# Antibody Fv replacements against a Pseudidiomarina Fe-S metabolism associated domain-containing protein

Target: MVYGKLNESDLLALQTAAQAQPQRLKFVIAQAANLPAFADALRVPANEVHGCEAQVWLVCSWQQKQMQLQLDSASRVVKGLLALIYQALHGATPAQVNAFDLDALLAALGLQDMVSVSRRNGLRAVVAAIQAQAMTS

Starting Fv: VH: QVQLVQSGAEVKKPGASVKVSCKASGYNFTYQFMHWVRQAPGQGLEWMGYIFPFDGLTEYNQKFKDRVTMTRDTSTSTVYMELSSLRSEDTAVYYCARLSSGPNENDYWGQGTLVTVSS VL: DVVMTQSPLSLPVTLGQPASISCRSSQSLVDSDGEIFLHWFQQRPGQSPRRLIYKLSERSSGVPDRFSGSGSGTDFTLKISRVEAEDVGVYYCSQFLELPYTFGGGTKVEIK

This is the structural model for those sequences.
């Protein structure tokens, strides 16, 4: 319900993968492989998300009422966390984007105590920017 | 240009409350954390907490958790900090600040609001 | 809470001479990417603070290159290579890794 386009089966698969990795940060870093390559030309100030401790780039668009995301970061841990957001919101409807709850997703994956406050705050800024685009669709 | 303009100085008695405002302009207020930091006369800086204006999420320094409330009004780009059950040691200059998340962004601080608590 | 300890508390300096301010944290400020979440702030007399140094060694925009930061996970130094009159003020180290965010007690730099 609040996990974007991730259904119960998708969420269970992620939970299983996270539980299989006793060091949860290794699970997070491994998720970075799920982000598509980000074009160098898009690493420009207009695409930067402000409020992040690491550099984060975000490009949002809509195709057929589905969110299209391009995301990147120079931080391996942040990039892995962005990959989780990508899995939840890329291809999601406006209603799914607007109802998305980052803290609920992190808690469901057992990550709520392992992600630093500054990283969570940066990710909240990313999610807020994505949700703002859904409000203008 | 980024500006943070705070409400004026206040004189309060012990046990009262104070509500300090901070009006932001020149940047996208909704998507940037706003911090509150205080400085007692002749003393150092003390972090009180922050608010994320988009959803109103707050984090407070546990020292103040039962006495501090931070709120925002996105329509006026204004944050508020209310401190209750004031004591003489709460006499300080209270700053709002948009603290940078990277080296290419500068911090912006309000001018400060002196709150004096005296019997 | 992470305790930040600065020394000296007062630092009288001669114009044109170097100055060095120490800061120590009660625990490591290194995050999982190896970055160090130690910042330096400057407060000139009668003014609001401003950040000088971001994450150990990165100068904020407009900060002169005579300011440099260095250190390890718990021991940090701010250096001013040649003190100028405008450098008078109080300098604070801070950690922004763990809540509550904390500042050092400050080092007052003044011209003697």
């Amino acid at each position: 319900m609040v996990y974007g386009k991730l259904n119960e089966s998708d969420l269970l698969a992620l939970q299983t993968a996270a539980q299989a990795q006793p060091q949860r940060l290794k699970f997070v870093i491994a998720q970075a492989a799920n982000l598509p390559a980000f074009a160098d030309a898009l690493r420009v100030p207009a695409n930067e998300v402000h409020g992040c401790e690491a550099q984060v780039w975000l490009v949002c668009s809509w195709q057929q009422k589905q969110m299209q995301l391009q995301l990147d970061s120079a931080s391996r841990v942040v990039k892995g966390l962005l990959a989780l957001i990508y899995q939840a919101l890329h291809g999601a409807t406006p209603a799914q984007v607007n109802a998305f709850d980052l803290d609920a997703l992190l808690a469901a994956l057992g990550l709520q105590d392992m992600v630093s406050v500054s990283r969570r705050n940066g990710l909240r800024a990313v999610v807020a920017a994505i949700q703002a685009q859904a409000m203008t669709s | 240009q980024v500006q943070l303009v705070q409400s004026g100085a206040e004189v309060k008695k012990p046990g009262a409350s104070v509500k300090v405002s901070c009006k932001a302009s020149g940047y996208n207020f909704t998507y940037q954390f706003m911090h509150w930091v205080r400085q007692a006369p002749g003393q150092g800086l003390e972090w009180m907490g922050y608010i994320f204006p988009f959803d109103g999420l707050t984090e407070y320094n546990q020292k103040f958790k039962d006495r501090v409330t931070m709120t925002r009004d996105t329509s006026t780009s204004t944050v508020y900090m209310e401190l209750s059950s004031l004591r003489s040691e709460d006499t300080a200059v209270y700053y709002c600040a948009r603290l940078s998340s990277g080296p290419n962004e500068n911090d912006y601080w309000g001018q400060g609001t002196l709150v004096t608590v005296s019997s | 809470d992470v305790v930040m300890t600065q020394s000296p508390l007062s630092l009288p300096v001669t114009l044109g001479q170097p100055a060095s301010i120490s800061c120590r944290s009660s625990q490591s400020l290194v995050d999982s990417d190896g970055e160090i979440f130690l910042h330096w702030f400057q407060q000139r007399p009668g003014q609001s603070p401003r950040r000088l140094i971001y994450k150990l060694s990165e100068r904020s925009s407009g900060v002169p290159d005579r300011f440099s930061g260095s250190g390890s996970g718990t021991d940090f130094t701010l250096k001013i290579s040649r003190v100028e009159a405008e450098d008078v003020g109080v300098y604070y180290c801070s950690q922004f890794l763990e809540l509550p965010y904390t500042f050092g007690g400050g080092t007052k730099v003044e011209i003697k």

The site combined a target loop (H50 to Q55) with a largely helical stretch (V117 to A132). The heavy chain met the loop and the helix face from N121 onward, while the light chain met target E53, V77, V117 and R119. Numbering runs sequentially along each chain.

All structures and effects were computed, by comparing predicted interfaces, and none was measured. The parent sequence was the best design at each point.

Mutant 1. Heavy-chain S101T replaced a CDR-H3 serine that lay against target G51 and C52 and hydrogen-bonded to their backbone. The predicted interface was better than the starting one. T101 only grazed the loop, while light-chain D33 gained packing on target R119; these contacts did not clearly explain the gain. The replacement was kept.

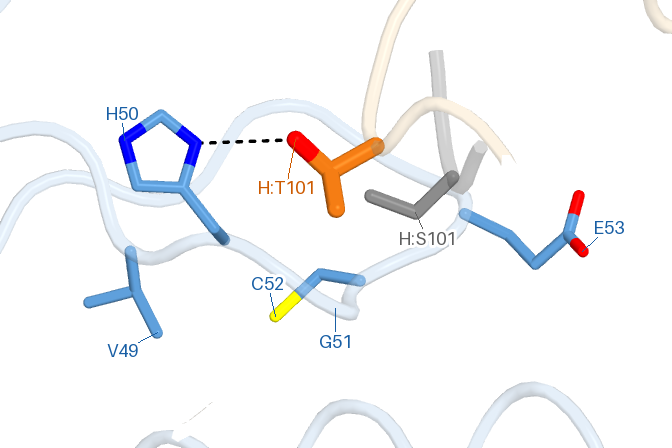
Heavy-chain S101T beside target G51, C52 and E53, with the old side chain gray, the new one orange and target residues blue. Here and below, any dashes link polar atoms that lie close in one sampled model; the description keeps to bonds found in a majority of the models.

Mutant 2. In heavy-chain N104R + light-chain D33E, the asparagine had brushed target Q55, and the aspartate had contacted target S75, V77 and R119. The mutant was predicted to outbind the parent sequence. R104 lightly touched target E53 to Q55, and E33 retained the S75 hydrogen bond and R119 salt bridge. Heavy-chain T101 gained a backbone hydrogen bond to target C52, while light-chain K55 lost one to target E53. Positive charge near that acidic residue may have helped, though neither replacement was isolated. Both were kept.

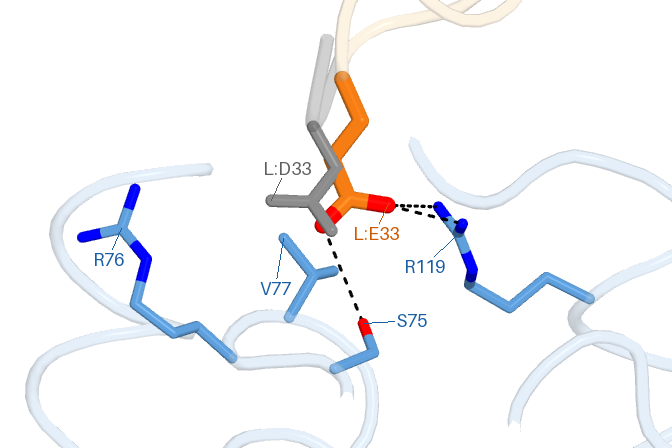
Light-chain D33E with target S75, V77 and R119.

Mutant 3. Heavy-chain F33T + F54V replaced rings that had rested on target N121 and on target A128, Q131 and M135, respectively. Predicted binding declined sharply, and the Fv could not be placed reliably. The smaller side chains probably covered too little of the helix. Both were discarded.

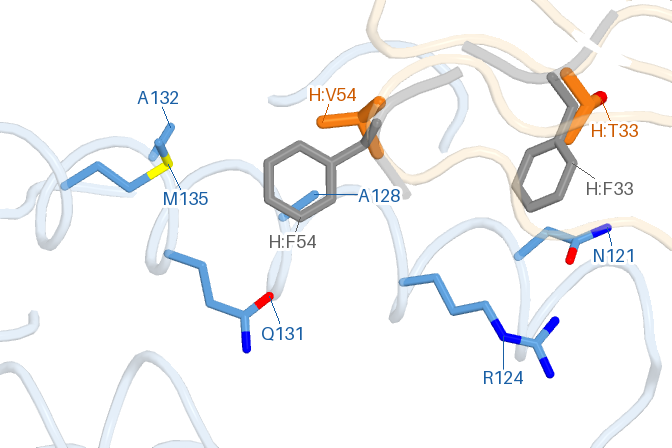
Heavy-chain F33T + F54V with target N121, A128, Q131 and M135.

Mutant 4. Heavy-chain F33R + light-chain S32T changed the ring on target N121 and a serine hydrogen-bonded to the backbone of target M114. The pair probably left the Fv binding far less tightly. No dependable complex emerged. Arginine may have been unwelcome near target R124, but the threonine could also have contributed. Neither was kept.

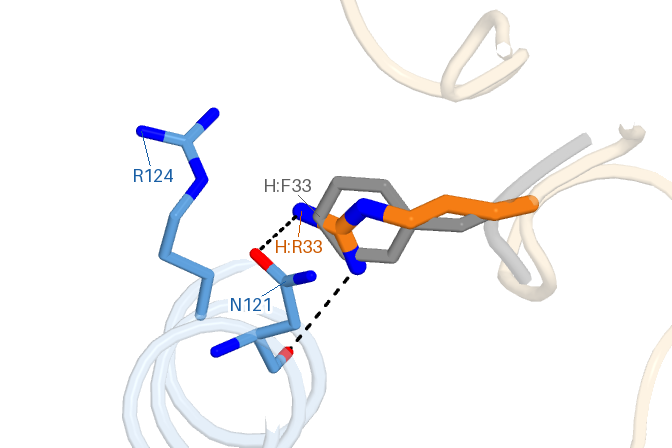
Heavy-chain F33R with target N121 and R124.

Mutant 5. Heavy-chain E105S + light-chain D31N + L99V altered, in order, a hydrogen bond to target H50, a salt bridge to target R119 and packing on target V117. The predicted interface was far worse than that of the parent sequence, with no trustworthy placement. Removing two charges and shortening the leucine may have weakened three contacts at once. The set was dropped.

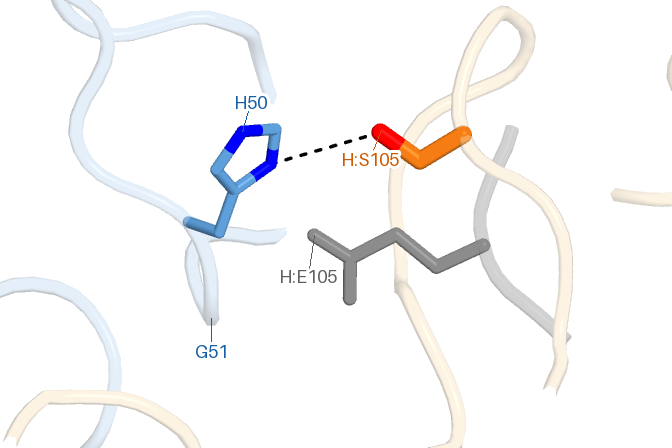
Heavy-chain E105S with target H50 and G51.

Mutant 6. Heavy-chain F33T + light-chain L99M replaced the residues resting on target N121 and V117. The mutant was predicted to underperform the parent sequence by a wide margin, and its position was uncertain. Sharing F33T with mutant 3 cast suspicion on the lost ring, without clearing the methionine. The parent sequence stood.

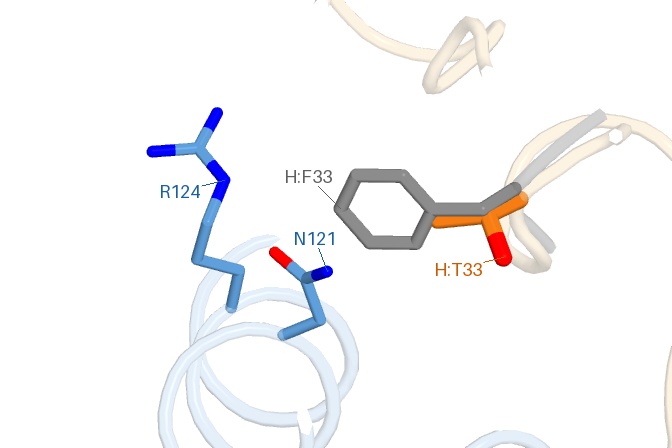
Heavy-chain F33T with target N121 and R124.

Mutant 7. Heavy-chain F33Q + light-chain D31E + Y101W changed the ring on target N121, an acid paired with target R119, and a tyrosine skimming target V117, S118 and N121. Modelled binding fell steeply, with no reliable arrangement of the complex. Loss of the ring was again a plausible cause, as was crowding by the larger light-chain residues. None was retained.

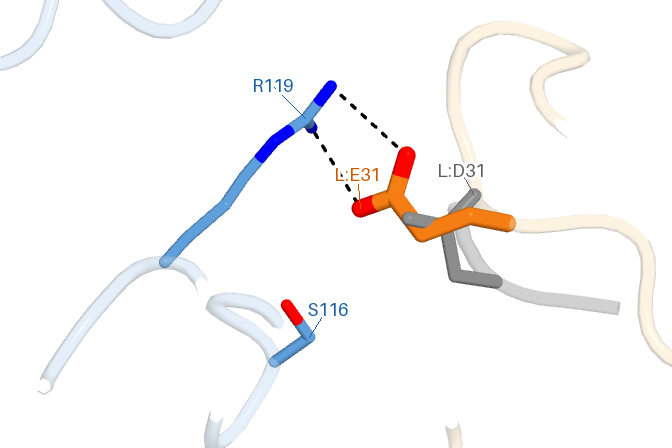
Light-chain D31E with target S116 and R119.

Mutant 8. Heavy-chain F33A + T101S replaced the ring on target N121 and the threonine contacting target G51 and C52. The Fv was expected to bind much less tightly. A33 hardly reached N121, although S101 hydrogen-bonded to the backbone of both loop residues. New contacts elsewhere, including a salt bridge from light-chain K55 to target E53, apparently could not make up for the missing ring. The pair was discarded.

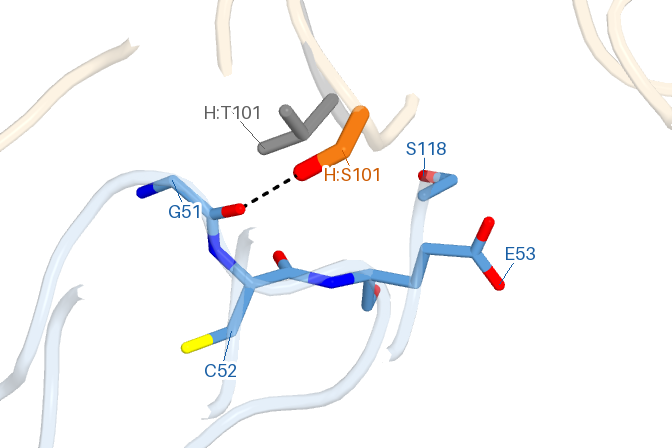
Heavy-chain T101S with target G51, C52 and E53.

Mutant 9. Heavy-chain T101S + light-chain D31W + Y101R changed the contact with target G51 and C52, the acid at target R119 and the tyrosine near target V117. The predicted interface was much poorer than that of the parent sequence, and the Fv had no convincing placement. Removing an acid and adding a base may have suited this arginine-bearing region badly. All were dropped.

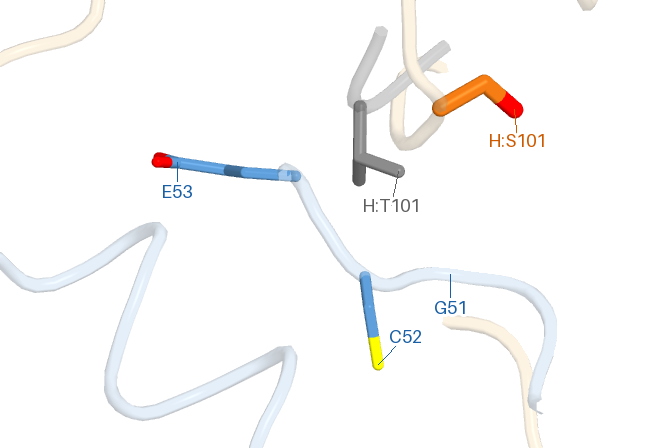
Heavy-chain T101S, laid onto the earlier design's pose, with target G51, C52 and E53.

Mutant 10. In heavy-chain F54Y + L57N + light-chain E33V, the phenylalanine had covered target A128, Q131 and M135, the leucine target R124, and the glutamate target S75, V77 and R119. The mutant was predicted to underperform the parent sequence. Y54 packed only on A128, N57 scarcely met R124, and V33 lay on target L25 and M114 instead. The lost packing and R119 salt bridge probably outweighed gains such as a salt bridge from heavy-chain D55 to R124. None was kept.

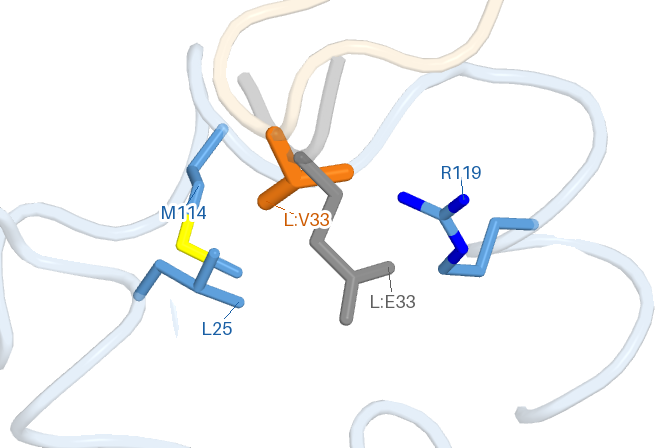
Light-chain E33V, with the old binder laid onto the new pose, near target L25, M114 and R119.

Mutant 11. Heavy-chain Y31F removed the hydroxyl from a CDR-H1 ring lying on target A128 and A132. Predicted binding improved. F31 covered the same alanines, while heavy-chain T101 lost its packing on target G51. A wholly nonpolar ring likely suited these methyl side chains, which offer no hydrogen-bond partner. It was carried forward.

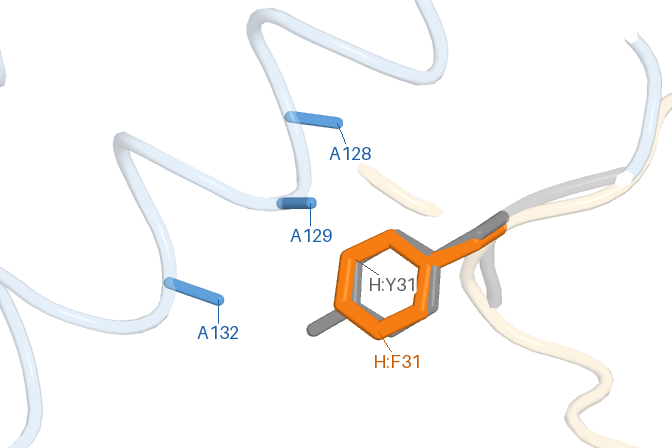
Heavy-chain Y31F with target A128, A129 and A132.

Mutant 12. Heavy-chain L57Y + light-chain F37Y replaced residues packed against target R124 and E53, respectively. The pair probably left the Fv binding more tightly. Y57 stayed on R124, while Y37 added a hydrogen bond to E53 and packing on target S118. Heavy-chain T101 regained its packing on target G51. Here a hydroxyl had a polar partner, and a ring could lie along the arginine; either may have helped. Both were kept.

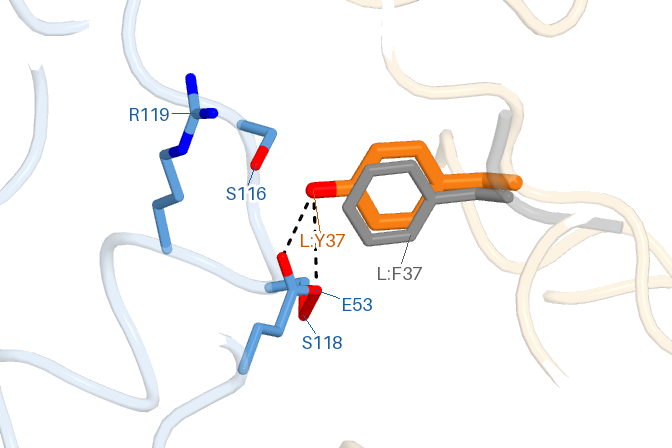
Light-chain F37Y with target E53, S116, S118 and R119.

Mutant 13. In heavy-chain T101S + G102S + light-chain E35N, only the threonine had held steady contacts, with target G51 and C52. The predicted interface was better than that of the parent sequence. S101 touched the loop lightly, S102 took over the packing on G51, and N35 grazed target R119. Heavy-chain P103 gained packing on target E53, and heavy-chain E105 a hydrogen bond to the G51 backbone. CDR-H3 may have settled more snugly, though no single replacement could be credited. All were kept.

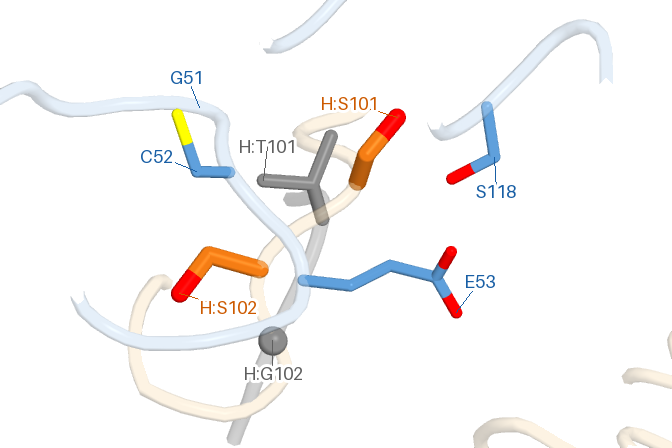
Heavy-chain T101S + G102S with target G51, C52, E53 and S118.

Mutant 14. Heavy-chain Y57F removed the hydroxyl from the ring on target R124. The mutant roughly matched the parent sequence in predicted binding. F57 packed on the same arginine, suggesting that the hydroxyl contributed little. Tyrosine was retained.

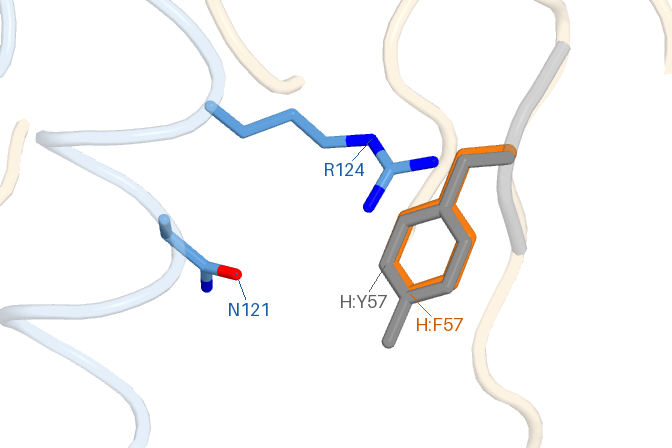
Heavy-chain Y57F with target N121 and R124.

Mutant 13 was the best design, with a confidently modelled interface and far better predicted binding than the start. It carried heavy-chain Y31F + L57Y + G102S + N104R and light-chain D33E + E35N + F37Y, with heavy-chain position 101 back at serine.

Final Fv: VH: QVQLVQSGAEVKKPGASVKVSCKASGYNFTFQFMHWVRQAPGQGLEWMGYIFPFDGYTEYNQKFKDRVTMTRDTSTSTVYMELSSLRSEDTAVYYCARLSSSPRENDYWGQGTLVTVSS VL: DVVMTQSPLSLPVTLGQPASISCRSSQSLVDSEGNIYLHWFQQRPGQSPRRLIYKLSERSSGVPDRFSGSGSGTDFTLKISRVEAEDVGVYYCSQFLELPYTFGGGTKVEIK

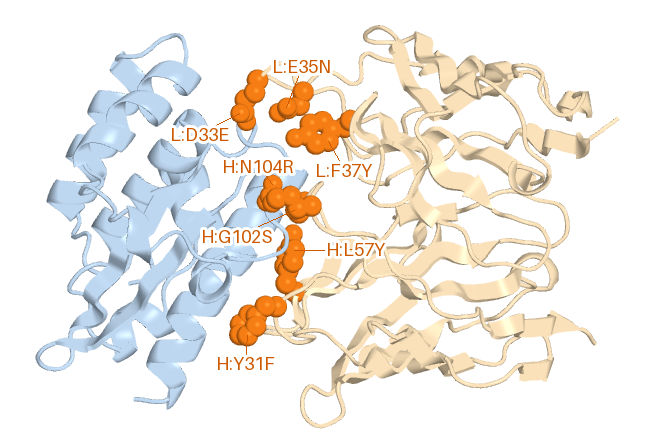
The final complex, with the target pale blue, the binder pale orange and side chains differing from the start as orange spheres.

The predictions favored aromatic cover for the target helix: heavy-chain F33 on N121, F31, F52 and F54 around A128, and tyrosine or phenylalanine at 57 on R124. They favored acids facing the target's arginines, with light-chain E33 at R119 and heavy-chain D55 at R124, and light-chain L99 on target V117.

At the target loop, they favored small residues at heavy-chain 101 and 102 and polar partners around them. In the final model, heavy-chain R104 paired with target E48, heavy-chain E105 bonded to target H50, and light-chain Y37 and K55 engaged target E53.

The predictions argued most consistently against replacing heavy-chain F33 with a nonaromatic residue. Mutants altering light-chain D31, L99 or Y101, or removing the acid at light-chain 33, also fared poorly. All of these changes came in combinations, so their individual costs remained uncertain.